The target was the minor tail protein from Myrnavirus.

Target sequence: MTIRPSKAKKKPVEIEVVQYAPGQYTKREWLEWCPEANIGARLSKDDETGEWIMDSDLDATDFSWFIIPTLEGDHSVEDHAWVAKGVKGEFYPIRQDIFDETYLVVEVEGVRSMVFHPDIIK

Starting minibinder sequence: SPLSPKQEYIKMSKVVIKDILKYEDDMTPDMREEFQSFLEEYERLKEEGEDADEAELKSLLDRLHNFLGLVIVQYKRNEKARLNQ

Here is the predicted structure of the unmutated complex.
């Protein structure tokens, strides 16, 4: 008896993705789109006391940590990783190299195309 | 006179360790083991002083920051469980 494999295609599904490029979006903007994220701003020095403090500013754009908690584990978002909102509303990070190999960006700022060149997406 | 870059990394790492300690009771056993490892690395680098590798000091600080984030997530998970009693 010989196995005869079938061929299948996945149904095409579009998901929302945002790249974490430090300096690009604020903590406020990230939390509006991804409310389950846990984000810590960078340490700053208090000019008045000279002491180091953890910056909690919602307008910060560079983070000391960016964590997405899930039932499967807590995921740190690496620099230039993509954050995806899955079809069930779940958020998860995708390493930049894996995203570049496996995804096509088809809409940027409401403009659709067959494919966007990577330089435009940045 | 300003602190050297190495002195600044050590000072910042002390601040982050102090913040992590606020959540000590909420750590899992694996987190406690990892935190002990961070404390040993911190003390070694602090003892080395200006002889310490600056890249190692920066790496320690970055990992301490990330660990603080992970412990805060664990604290929030534990707090939610306590409030649902």

Every structure and outcome described here was predicted by computation, and none was measured in an experiment.

The first variant carried Glu8Leu in helix 1 of the binder, where the glutamate only grazed the target's Trp52. Predicted affinity decreased relative to the starting design, which remained the reference, the design on which the next variant was built and against which it was judged. The leucine did settle against Trp52, so closer nonpolar contact at this position was evidently not enough to compensate for removing the glutamate.

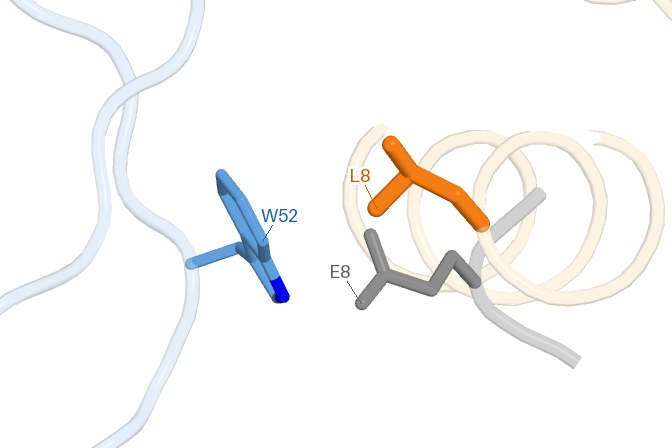
Glu8Leu beside the target's Trp52, with the old side chain in gray, the new one in orange and target residues in blue. These views use one predicted model apiece and draw its polar contacts as dashes; the discussion ignores those that don't recur across predictions.

Asn66Lys, in helix 3, replaced an asparagine that hydrogen-bonded to the target's Ser76. The modelled interface improved, and this variant became the reference. The lysine rested against Ser76 without that hydrogen bond, while in helix 1 the binder's Lys11 gained one to the backbone of the target's Gly50. The benefit may have come from a small adjustment in how the whole binder sat, since the local contacts did not explain it.

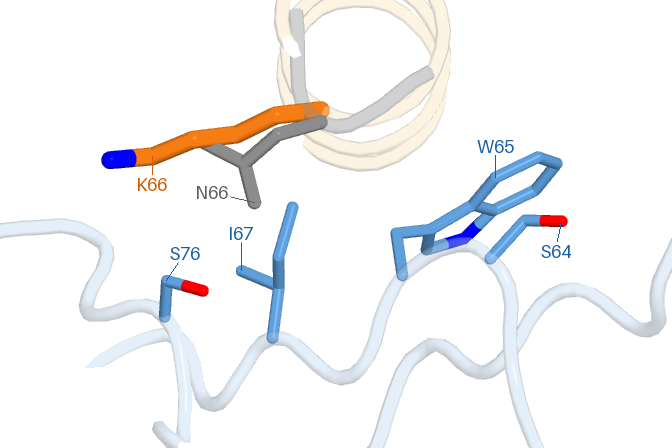
Asn66Lys with the target's Ser64, Trp65, Ile67 and Ser76.

Asp19Met+Ile72Gln altered both of these helices. The binder's Asp19, in helix 1, lay against the target's Met54, and its Ile72, in helix 3, against the target's Trp65. The result was a predicted loss. Met19 reached the target's Leu43 as well as Met54, but Gln72 made only glancing contact with Asn38 and Trp65. Elsewhere, the binder's Lys66 formed a salt bridge with the target's Glu78, its Val73 reached Asp74, and its Lys11 came away from Trp52. Exchanging a hydrophobic side chain for a polar amide beside a tryptophan ring was a plausible cost, although neither substitution was tested alone.

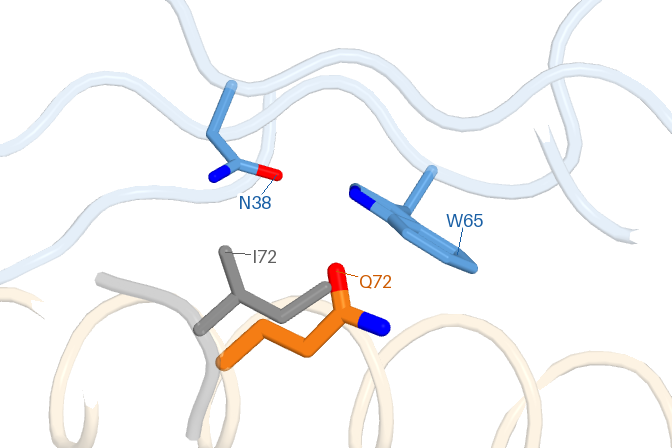
Ile72Gln with the target's Asn38 and Trp65.

In Val15Gln+Leu70Met, the helix 1 valine had been in contact with the target's Trp52, and the helix 3 leucine with the target's Ile67. The modelled interface deteriorated. Gln15 still touched Trp52, and Met70 stretched across the target's Ile67, Asp74, His75 and Ser76; the binder's Lys66 also paired with the target's Glu78. Touching more residues thus did not ensure a better design. Glutamine may have been too polar for the ring, or flexible methionine a poorer fit than leucine, but the two effects could not be separated.

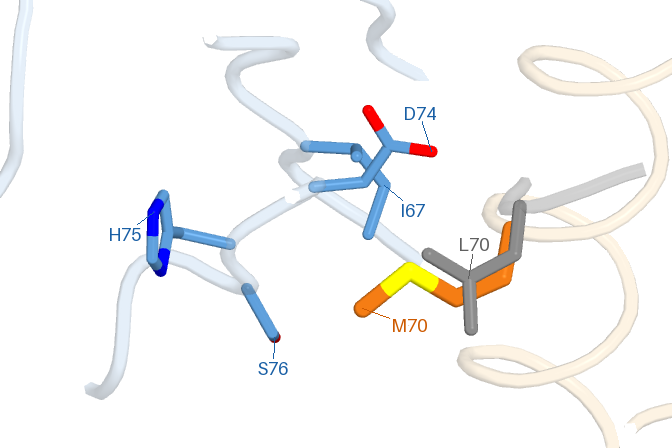
Leu70Met with the target's Ile67, Asp74, His75 and Ser76.

Met12Arg+Val73Phe changed a helix 1 methionine that sat against the target's Leu43 and Trp52, and a helix 3 valine that met the target's Asn38, Ile67 and Pro69. Predicted affinity decreased sharply. The binder could no longer be placed reliably on the target, so there were no new contacts to interpret. A charge on a hydrophobic patch or a bulky ring in a valine-sized space could each have been responsible.

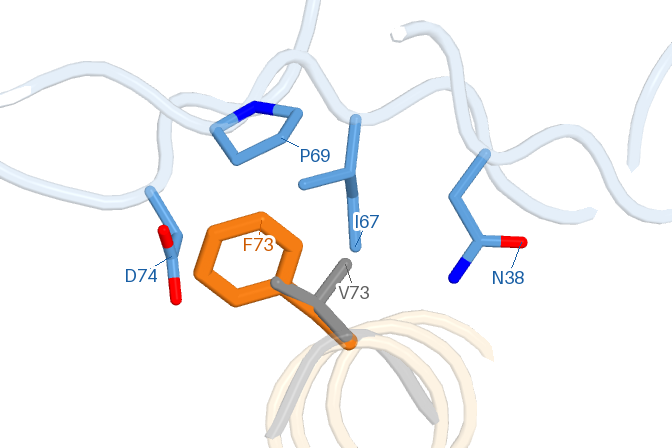
Val73Phe, with the variant overlaid on the reference pose, near the target's Asn38, Ile67, Pro69 and Asp74.

The next variant was Lys11Met+Gly69Gln. The binder's Lys11 hydrogen-bonded to the backbone of the target's Gly50 and leaned on Trp52, while its Gly69, in helix 3, lightly brushed the target's Asn38, Trp65 and Ile67. A large predicted loss followed, with no dependable arrangement of the complex. Methionine cannot donate the lysine's hydrogen bond, and glutamine needs room that glycine does not, but this pair alone could not show which mattered.

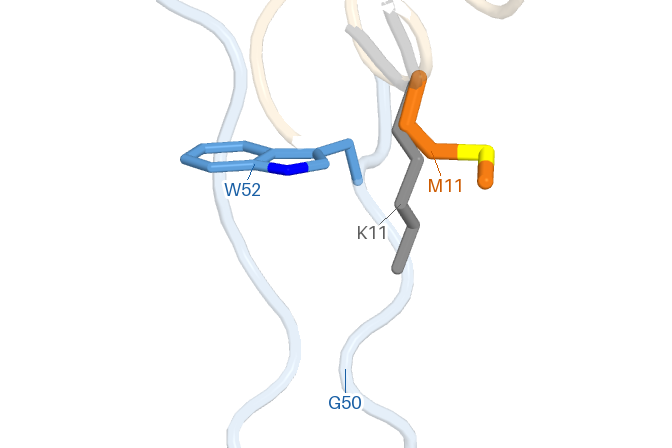
Lys11Met, superimposed on the reference pose, beside the target's Gly50 and Trp52.

Gly69Phe changed only that glycine, which faced the target's Asn38, Trp65 and Ile67. The modelled interface deteriorated severely, and the binder's position became uncertain. A glycine that makes little contact can look like an empty space to fill, yet it may mark the point where a helix lies closest to its partner. A phenyl ring there probably kept helix 3 from seating.

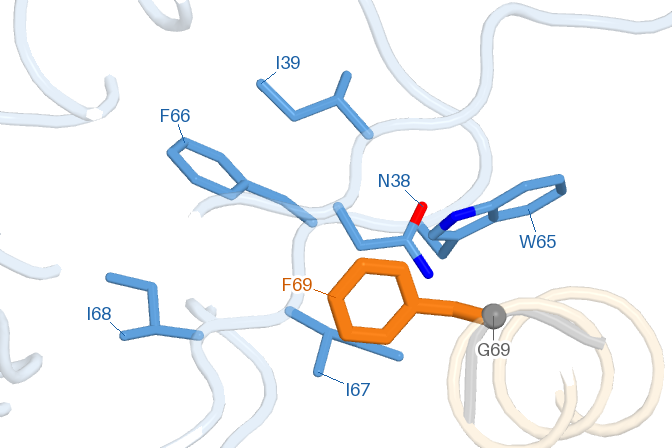
Gly69Phe, overlaid on the reference pose, among the target's Asn38, Ile39, Trp65, Phe66, Ile67 and Ile68.

One helical turn away, His65Phe replaced a binder histidine that touched the target's Leu43, Ser64 and Trp65. Predicted affinity was essentially unchanged, and the substitution was not carried forward. Phenylalanine kept those neighbors and added the target's Met54, and the salt bridge between the binder's Lys66 and the target's Glu78 appeared. The site seemed to accept either flat ring, with no clear need for histidine's polar nitrogens.

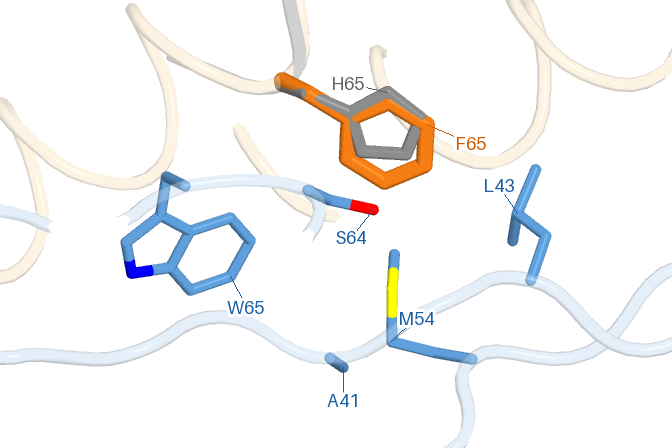
His65Phe with the target's Ala41, Leu43, Met54, Ser64 and Trp65.

Val15Leu lengthened the helix 1 side chain that rested on the target's Trp52. This brought a predicted loss. Leucine still met the ring, and the binder's Lys66 paired with the target's Glu78, but the hydrogen bond from the binder's Lys11 to the target's Gly50 disappeared. Because both side chains are hydrophobic, size or shape was the likelier problem: the longer one may have nudged helix 1 out of position.

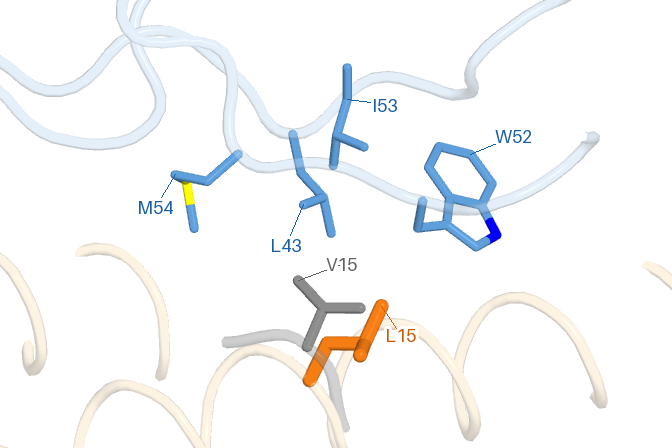
Val15Leu with the target's Leu43, Trp52, Ile53 and Met54.

Gly69Glu put an acidic side chain where the binder's glycine skimmed the target's Asn38, Trp65 and Ile67. Predicted affinity decreased greatly, and no trustworthy binding geometry emerged. Glutamate and phenylalanine differ widely in chemistry, so their shared outcome pointed to a lack of room, though burying a charge may have added to the cost here.

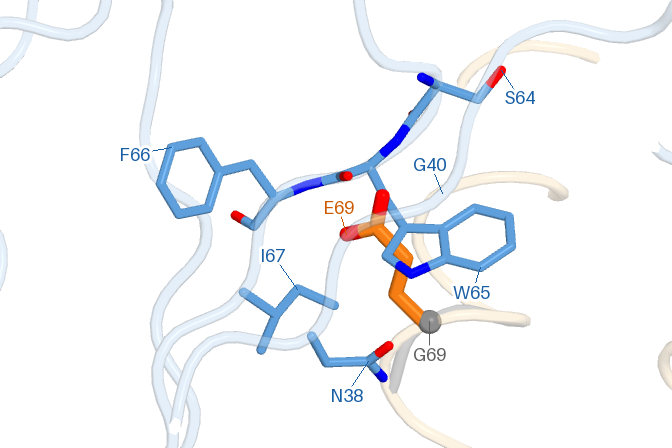
Gly69Glu, placed on the reference pose, with the target's Asn38, Gly40, Ser64, Trp65, Phe66 and Ile67.

Lys11Ser shortened the helix 1 residue that lay along the target's Trp52 and bonded to the Gly50 backbone. The modelled interface was about as good as before, and the reference kept its lysine. Serine made no bond to Gly50 and scarcely reached Trp52, while the binder's Lys66 gained the salt bridge to the target's Glu78. Either the contacts of Lys11 contributed little, or the new salt bridge offset their removal.

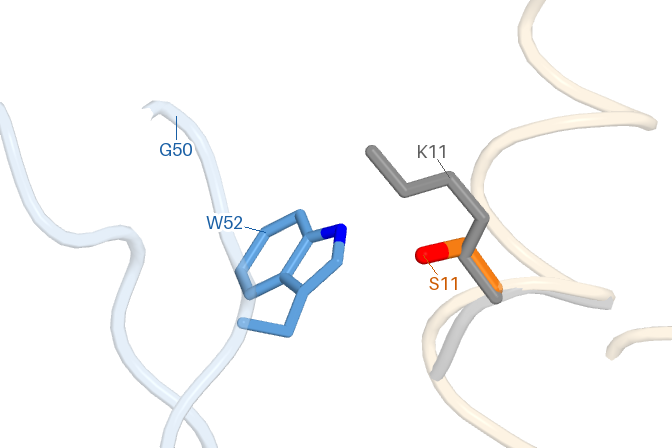
Lys11Ser beside the target's Gly50 and Trp52.

Lys76Glu reversed the charge of a helix 3 residue that had only marginal contact with the target's Asn38. The predicted loss was large. Glu76 formed a hydrogen bond to Asn38, and the binder's Lys11 lost its bond to the target's Gly50, an exchange that did not account for so great an effect. Electrostatics may have played a part, since the target is rich in acidic residues, including Asp74 near this end of the helix.

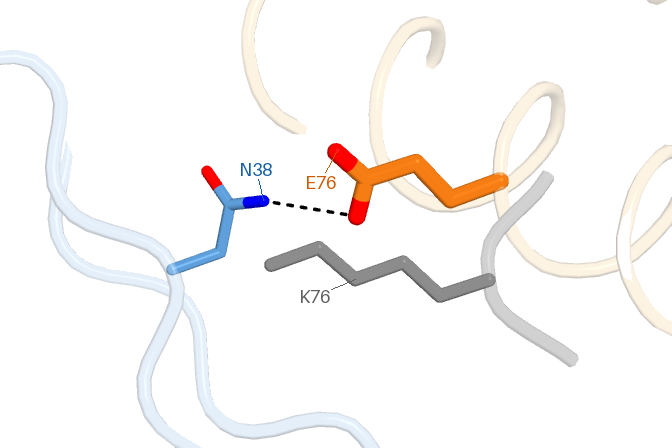
Lys76Glu beside the target's Asn38.

With Met12Glu, the change fell on the binder methionine that spanned the target's Leu43 and Trp52. The modelled interface deteriorated markedly. Glutamate kept contact with Trp52 but not Leu43, and the binder's Lys11 let go of both Gly50 and Trp52 on the target, although its Lys66 paired with the target's Glu78. A carboxylate is costly to remove from water, and this nonpolar patch probably offered it little in return.

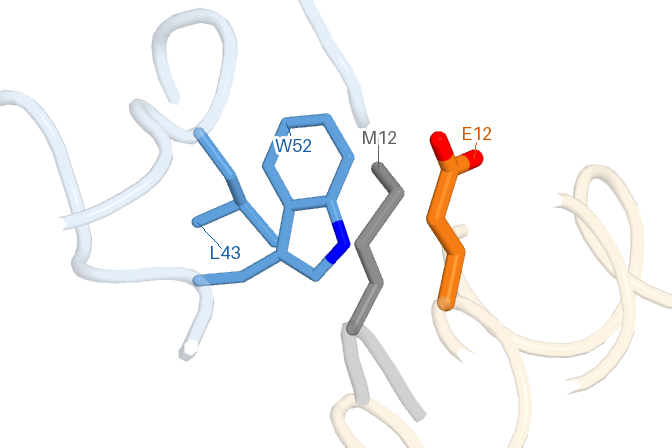
Met12Glu with the target's Leu43 and Trp52.

Leu70Ile exchanged the helix 3 leucine lying on the target's Ile67 for its isomer. Predicted affinity decreased steeply. Ile70 still touched Ile67, and the only contact lost was the bond from the binder's Lys11 to the target's Gly50, which left the size of the effect unexplained. Isoleucine branches closer to the backbone than leucine and is less favorable in helices, so it may have disturbed a closely fitted stretch.

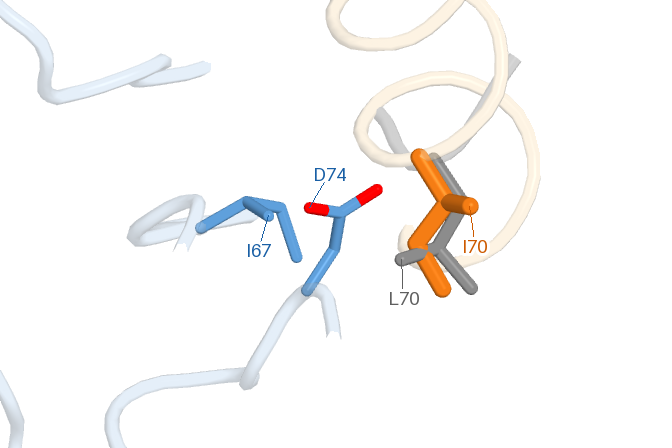
Leu70Ile with the target's Ile67 and Asp74.

Leu68Phe introduced an aromatic ring in helix 3, where the leucine nestled against the target's Met54 and Trp65. The outcome was a predicted loss. Phenylalanine had the same partners, while the binder's Lys11 no longer bonded to the target's Gly50. The extra bulk reached nothing new and may have shifted the neighboring helix.

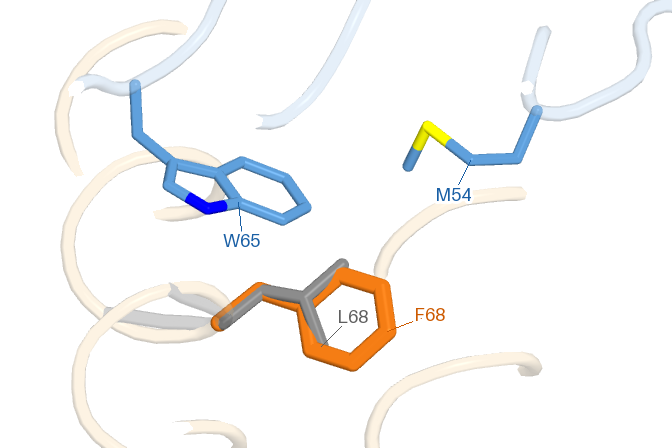
Leu68Phe with the target's Met54 and Trp65.

Val73Ile added a single carbon to the binder side chain that met the target's Asn38, Ile67 and Pro69. Predicted affinity held roughly steady, so valine stayed in the reference. Isoleucine preserved those contacts and extended to the target's Asp74. There appeared to be room for a slightly larger branched residue, but no clear reward for using it.

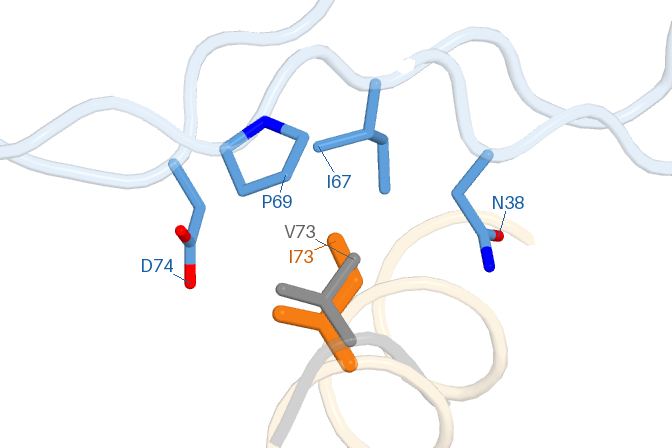
Val73Ile with the target's Asn38, Ile67, Pro69 and Asp74.

Glu8Tyr+Met12Ile made two substitutions in helix 1. In the current reference, the binder's Glu8 formed a salt bridge with the target's Lys45 and both touched and hydrogen-bonded to Trp52, while its Met12 covered the target's Leu43 and Trp52. The modelled interface deteriorated drastically, leaving no reliable placement of the binder. Tyrosine could not supply the charge pair, and isoleucine lacks methionine's reach and flexibility; either or both may have unsettled the fit around Trp52.

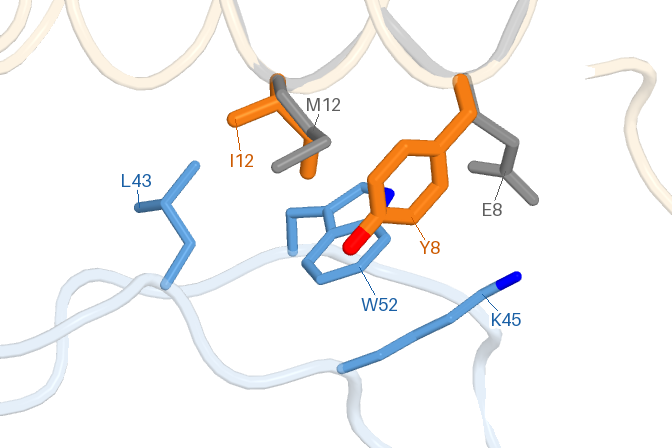
Glu8Tyr+Met12Ile, overlaid on the reference pose, with the target's Leu43, Lys45 and Trp52.

Val15Lys+Gly69Ile replaced the binder valine on the target's Trp52, along with the glycine that sat close to the target's Asn38, Trp65 and Ile67. There was a large predicted loss, and the complex could not be modelled with confidence. The earlier single substitutions at Gly69 made crowding there a likely cause, although a long, charged residue at binder position 15 could also have contributed.

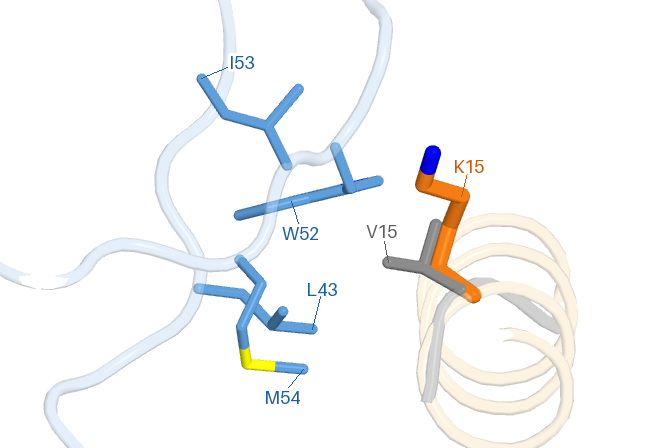
Val15Lys, superimposed on the reference pose, with the target's Leu43, Trp52, Ile53 and Met54.

Asp19Glu+Lys66Glu lengthened the helix 1 aspartate beside the target's Met54 and reversed the charge of the helix 3 lysine beside the target's Ser76. Predicted affinity increased, and the variant became the reference. Glu19 remained against Met54, and Glu66 made a hydrogen bond to Ser76. A carboxylate is a good acceptor for a serine hydroxyl, and the longer Glu19 may have fitted Met54 better, but neither substitution could be credited alone. The original asparagine had also bonded to Ser76, so that bond by itself did not explain the ranking.

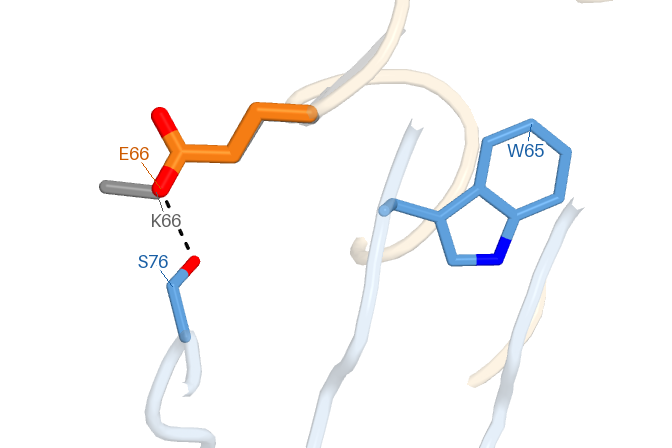
Lys66Glu with the target's Trp65 and Ser76.

That variant was the best design overall. It differed from the start by Asp19Glu+Asn66Glu, having passed through lysine at position 66, and it showed a large predicted gain over the starting design, with a confidently modelled interface.

Final minibinder sequence: SPLSPKQEYIKMSKVVIKEILKYEDDMTPDMREEFQSFLEEYERLKEEGEDADEAELKSLLDRLHEFLGLVIVQYKRNEKARLNQ

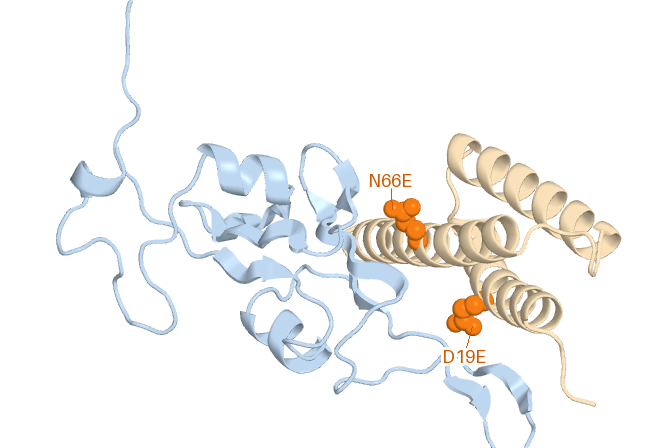
The whole final complex, with the target in pale blue, the binder in pale orange and the side chains changed by Asp19Glu+Asn66Glu as orange spheres.

Taken together, the predictions favored a binder that laid two helices closely over the surfaces around the target's Trp52 and Trp65. On helix 1, they favored a flexible, nonpolar Met12 over the target's Leu43 and Trp52, and a compact Val15 against the same tryptophan. Acidic residues flanked this pair, with Glu8 engaging the target's Lys45 and Trp52, and Glu19 lying on its Met54. The binder's Lys11 reached the target's Gly50 backbone, but serine did about as well.

On helix 3, the clearest preference was for glycine at position 69, where every variant with a side chain lost a reliable fit. Around it, the predictions favored aliphatic residues of particular shapes: Leu68 on the target's Met54 and Trp65, Leu70 on its Ile67, Ile72 on its Trp65, and valine or isoleucine at position 73 against its Asn38, Ile67 and Pro69. Binder position 65 accepted either histidine or phenylalanine. Among the polar residues, the best design had Glu66 bonded to the target's Ser76, Lys76 retained near the target's Asn38, and Arg77, which was never varied, in a salt bridge with the target's Asp74.

The predictions disfavored added bulk at binder positions 15, 68 and 69, an acidic residue at 12 or 76, and the replacement of Glu8 or Leu70, the latter even by its isomer. Extra contacts were a poor guide by themselves: the salt bridge from the binder's Lys66 to the target's Glu78 appeared repeatedly without accompanying a predicted gain. The designs that fared best left the close hydrophobic fit intact and adjusted the polar residues beside it.